Designing a Nanobody Against a Clostridiaceae HEAT Repeat Protein

A binder that covers both oily and charged surface must bury the first without stranding the second. The site on this HEAT repeat domain-containing protein from Clostridiaceae posed that problem, with helical leucines and valines lying among charged and amide side chains.

Target: MAKERSPQSDLNKNLESMLSNAKLRHFVRWFTDGQDESKWEQLSNNYFNNISLDKARELYLEKKDVQDAILYVTKFQKDLNLVKIYNSMMKKAMEGDTNAANWIIKFSESDFFDDKEDKLKKLTSRLKLNFEDNDNE

Starting nanobody: QVQLVESGGGLVQPGGSLRLSCAASGSDISDFDVGWYRQAPGEQRESVASMSTNGKTDYADSVKGRFTISRDNAKNTVALQMNSLKPEDTAVYYCHADKNEFWDFDHYWGQGTQVTVSS

Structure prediction before any mutation:
Amino acid sequence: MAKERSPQSDLNKNLESMLSNAKLRHFVRWFTDGQDESKWEQLSNNYFNNISLDKARELYLEKKDVQDAILYVTKFQKDLNLVKIYNSMMKKAMEGDTNAANWIIKFSESDFFDDKEDKLKKLTSRLKLNFEDNDNE
Amino acid sequence: QVQLVESGGGLVQPGGSLRLSCAASGSDISDFDVGWYRQAPGEQRESVASMSTNGKTDYADSVKGRFTISRDNAKNTVALQMNSLKPEDTAVYYCHADKNEFWDFDHYWGQGTQVTVSS
């Protein structure tokens, strides 16, 4: 019996296993979601005992588990976002937009499609699971 | 919607013990990282103890060896055993639940229970 799981469920579980302290996921989320400094005070009050942002960067960015988690989250989001950009540019190119067509040609010459079958299959699976919940820009 | 209700606070002499309890309702607490925070008058709220959904614990240096966090998922409760209490442990203690979901900010606080350590 096959059980479907969302990528977000796997993300939460993997991060829990990576991080030495569960509270650190809030620093990782803040860092990977644009590092909005105006939100740091409330985040620190909630989870980090009101330490300053400079202190948090000093304490946490040098930790291996935090570095690994930041990279993991960044990679998780990157491939999906590139596929969304690709699809948007392909649609414009097929409508005659020459700037989009040039972008598609240059992107196709990159290593994004190396080992095409594996990369494409993996990205298609991720796109299906995340497409419905994501807001386009 | 999760509601957290603390109990077990009170007045105790230095060296004494108290056990705080936090009853959760509205959701299964097994899906949450749980913790205890405290706030003394004129001070900012600070983390005391936490336990992730997989059972990993973390304690403030000032309470290590004296305080123990536990949870009972079947009873939907969180507890804090406080031993060897000191006057500096005097504070309002708050139960905290933080949903184990990376993209959400959902978290919940109890109303607090007063702990006073005084001779």

All structures and outcomes here were computed, not measured. Residues are numbered sequentially along each chain, without an antibody numbering scheme. Each mutant was made from, and compared with, the running best, initially the starting nanobody.

1. The D33V, K99Y mutant was predicted to engage the target more strongly than the running best did. In CDR1, Asp33 had formed a salt bridge with target Arg25 but lay near the like charge of Glu16; Val33 instead packed against target Ala22. In CDR3, Tyr99 kept the backbone hydrogen bond that Lys99 had made to Arg25. Relief of repulsion may have outweighed the loss of the salt bridge and some framework hydrogen bonds, although neither edit was tested alone. Both were carried forward.

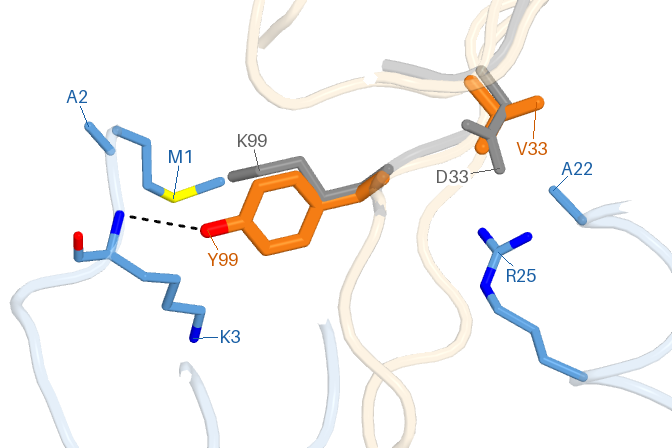
D33V and K99Y near target Ala22, Arg25 and Lys3, with old side chains gray, new ones orange and target residues blue. Throughout, dashed lines are the polar contacts of just the one model drawn; the discussion ignores those that don't recur across predictions.

2. E101R, in CDR3, was unfavorable for predicted binding. Glu101 had hydrogen-bonded to target Asn12, whereas arginine only grazed Gln8 and Asn12. A long, positive side chain may have suited this arginine-bearing surface poorly.

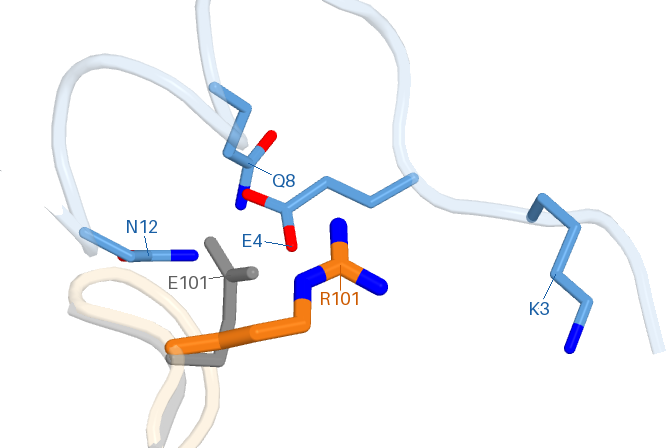
E101R beside target Gln8 and Asn12.

3. With E101N and F102V, predicted binding fell sharply. Glu101 had bonded to target Asn12, and Phe102 had nestled against target Leu11, Leu15, Val28, Arg29 and Val73. The mutant could not be placed reliably. Valine may have been too short for this largely hydrophobic pocket, but the paired edits left the cause uncertain.

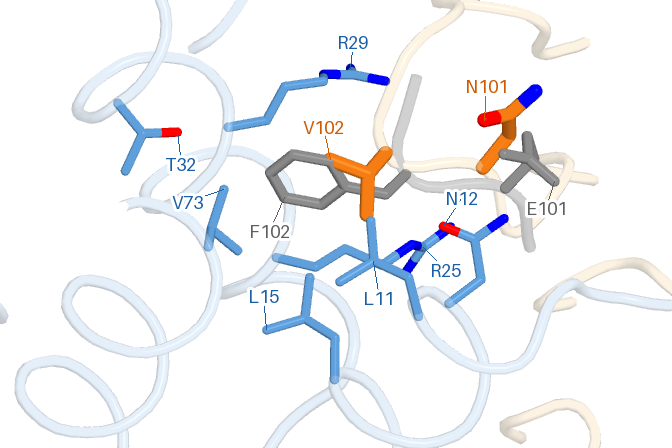
E101N and F102V among target Leu11, Asn12, Leu15, Arg29 and Val73.

4. The D104G mutant was predicted to bind about as strongly as the running best. Glycine gave up a CDR3 salt bridge to target Lys3 and scarcely reached His26 and Arg29, while binder Phe102 gained contact with target Arg25. The bridge appeared dispensable, as exposed ion pairs often are. The edit was not kept.

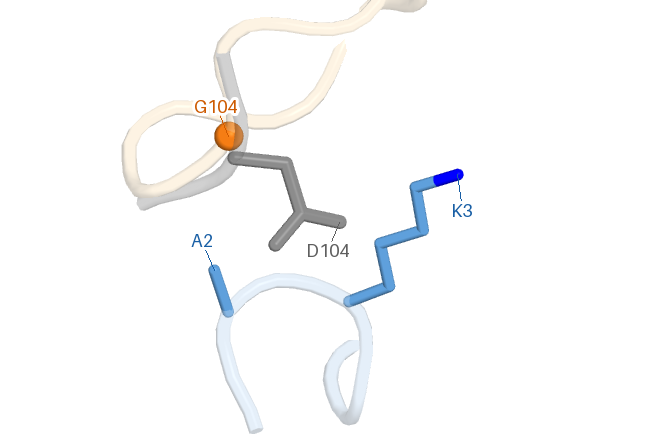
D104G near target Ala2 and Lys3.

5. F102L had essentially no effect on predicted binding. Leucine retained the backbone hydrogen bond to target Asn12 and the packing against Leu15, Arg29 and Val73, exchanging Leu11 and Val28 for Arg25. The pocket therefore seemed to accept a sizable hydrophobic group without requiring a ring. Phe102 stayed.

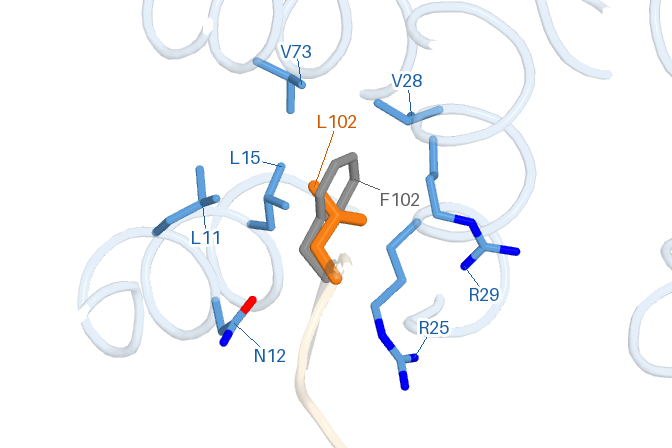
F102L among target Leu11, Leu15, Arg25, Val28, Arg29 and Val73.

6. For N54R with Y99Q, the direction of predicted binding was downward. Asn54 in CDR2 had rested on target Glu16 and bonded to it through the backbone, as Tyr99 had bonded to target Arg25. Although arginine might seem a natural partner for Glu16, no dependable model of the complex emerged, and the loss could not be assigned to either edit.

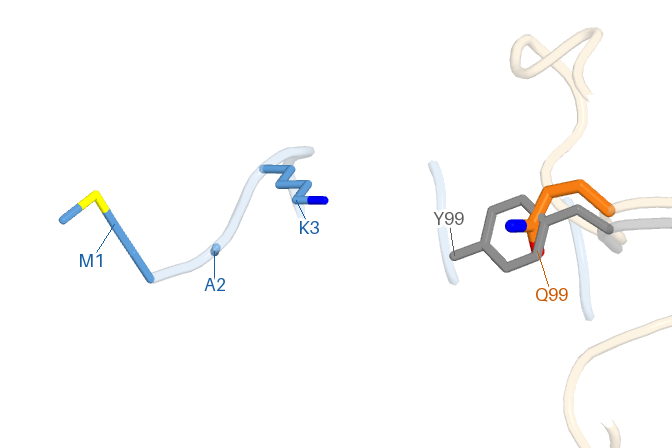
Y99Q, one of the two edits, near target Met1, Ala2 and Lys3.

7. The D31N mutant was predicted to engage the target far less strongly than the running best did. Asp31 in CDR1 had made no consistent target contact, yet its neutral counterpart left the binding position uncertain. The contacts offered no explanation; the carboxylate may have supported the loop's shape or attracted the target's positive charges from a distance.

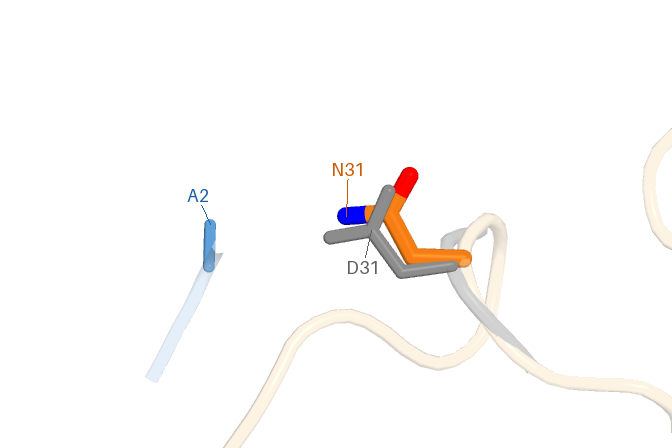
D31N near target Ala2, with the mutant laid onto the earlier design's pose.

8. Y99E with E101N was neutral for predicted binding. Glu99 preserved the backbone hydrogen bond to target Arg25, while Asn101 lost the bond to Asn12. Binder Asp98 gained a hydrogen bond to target Tyr47, perhaps in compensation. Tolerance of Asn101 here cast suspicion on Val102 in mutant 3, without proving the case. Neither edit was retained.

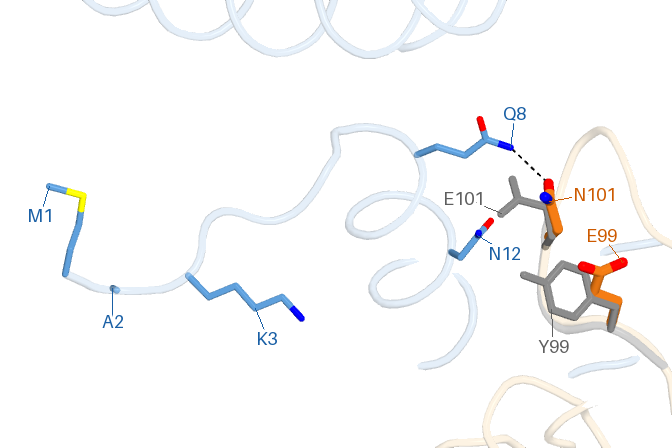
Y99E and E101N near target Lys3, Gln8 and Asn12.

9. With D31K and Y99P, predicted binding dropped steeply, and no credible complex was obtained. Lysine reversed the charge of Asp31, which had lacked a stable partner. Proline restricted the backbone where Tyr99 had bonded to target Arg25. Either could have been responsible, although mutant 7 had already shown position 31 to be sensitive.

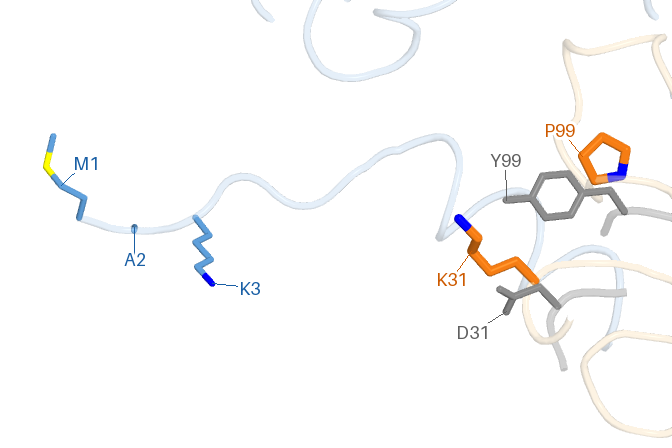
D31K and Y99P near target Met1, Ala2 and Lys3.

10. The S52A mutant was predicted to bind more strongly than the running best. Like serine, Ala52 in CDR2 packed against target Glu16, and binder Glu101 gained packing and a hydrogen bond with target Gln8. Serine had made no hydrogen bond to the target, so removing its hydroxyl may have lowered the cost of burial. The edit was carried forward.

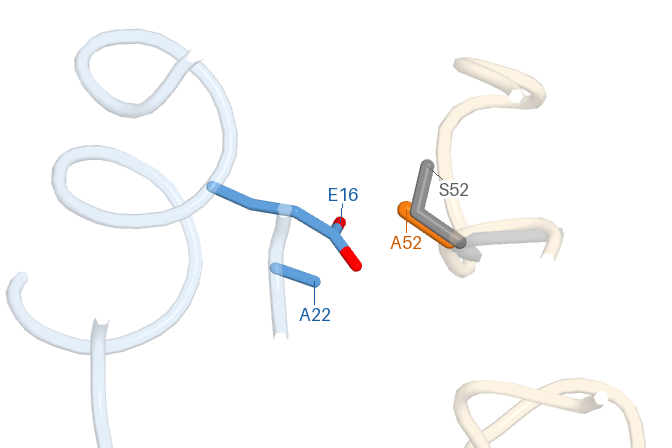
S52A beside target Glu16 and Ala22.

11. E101R, on this new background, was unfavorable for predicted binding. Glu101 now hydrogen-bonded to both target Gln8 and Asn12, and arginine merely brushed them. Binder Ala52 and Lys56 also lost contacts, suggesting that the disturbance reached CDR2.

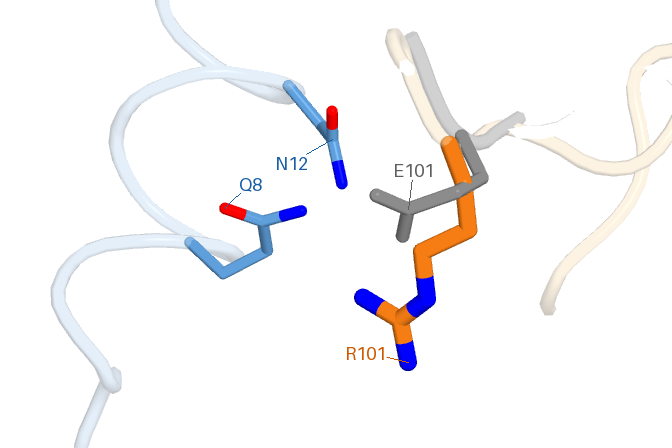
E101R near target Gln8 and Asn12.

12. For T53K, the direction of predicted binding was sharply downward. Thr53 in CDR2 had packed against target Glu16 and hydrogen-bonded to it through both backbone and side chain. With lysine, the complex could not be modelled with confidence. An opposite charge apparently could not replace the close fit of a short hydroxyl side chain.

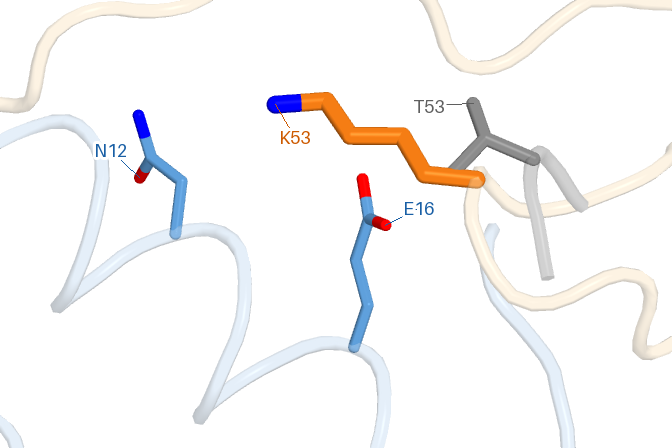
T53K near target Asn12 and Glu16.

13. The H107D mutant was predicted to engage the target more strongly than the running best did. His107 in CDR3 had lain against target Asn46 and Tyr47. Aspartate left Asn46 but kept the Tyr47 packing and added a hydrogen bond, plausibly because a carboxylate is a good acceptor for a phenolic hydroxyl. Binder Asp31 and Tyr99 took over from Glu101 at target Gln8, and Tyr99 also reached Arg5. The edit was carried forward.

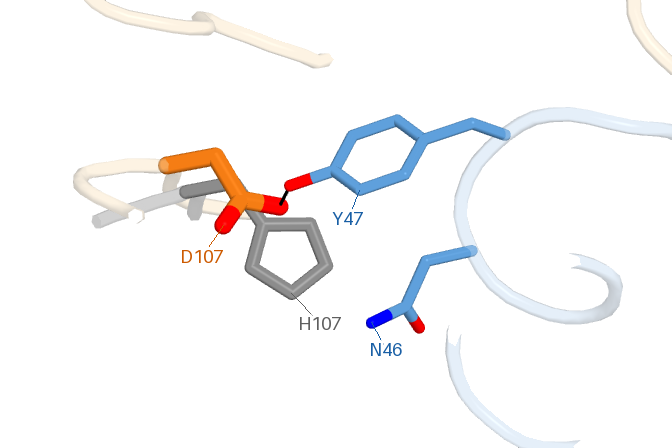
H107D beside target Asn46 and Tyr47.

14. E101R with D104G was unfavorable for predicted binding. Arg101 kept a backbone bond to target Arg25 but lost the bond to Asn12, while position 104 only skimmed target Arg29 before and after. The new contacts of binder Asp31 and Tyr99 disappeared. The earlier single edits pointed to arginine as the likelier cause.

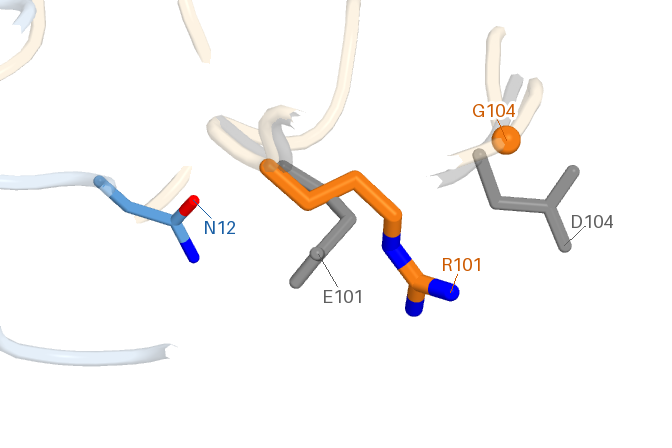
E101R and D104G, with target Asn12.

15. With D31S, predicted binding fell greatly. Asp31 had packed against target Gln8, but serine held no lasting contact, and binder Tyr99, Glu101 and Asp107 each lost an interaction. Because asparagine had also fared badly, the carboxylate itself probably mattered.

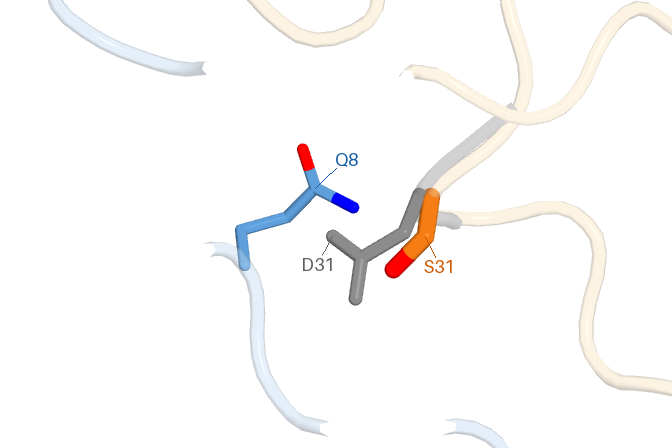
D31S near target Gln8.

The best design overall was mutant 13, carrying D33V, S52A, K99Y and H107D. Its predicted binding was far better than that of the starting nanobody, and its modelled interface was moderately confident.

Final nanobody: QVQLVESGGGLVQPGGSLRLSCAASGSDISDFVVGWYRQAPGEQRESVASMATNGKTDYADSVKGRFTISRDNAKNTVALQMNSLKPEDTAVYYCHADYNEFWDFDDYWGQGTQVTVSS

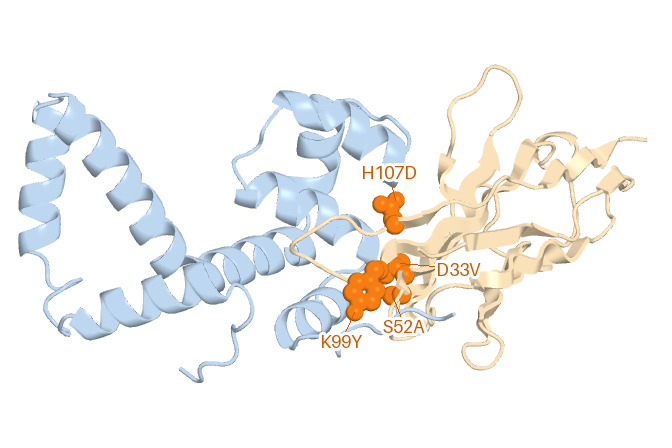
The final complex, with the target pale blue, the binder pale orange and side chains that differ from the start as orange spheres.

Taken together, the predictions favored a large hydrophobic residue, phenylalanine or leucine, at binder position 102, in the pocket around target Leu15 and Val73. Near target Glu16 and Ala22 they favored compact, uncharged side chains: Ala52, Thr53 and Val33, the last introduced together with Tyr99. They also favored Asp31 near target Gln8, Asp107 against Tyr47, and Glu101 at Asn12, although Asn101 was tolerated alongside Glu99. Binder Asp98, paired with target Arg25, and Trp103, against target Leu11, also carried the modelled interface but were never varied. The predictions argued against replacing Asp31, against lysine at 53 or arginine at 101, and, less certainly, against valine at 102.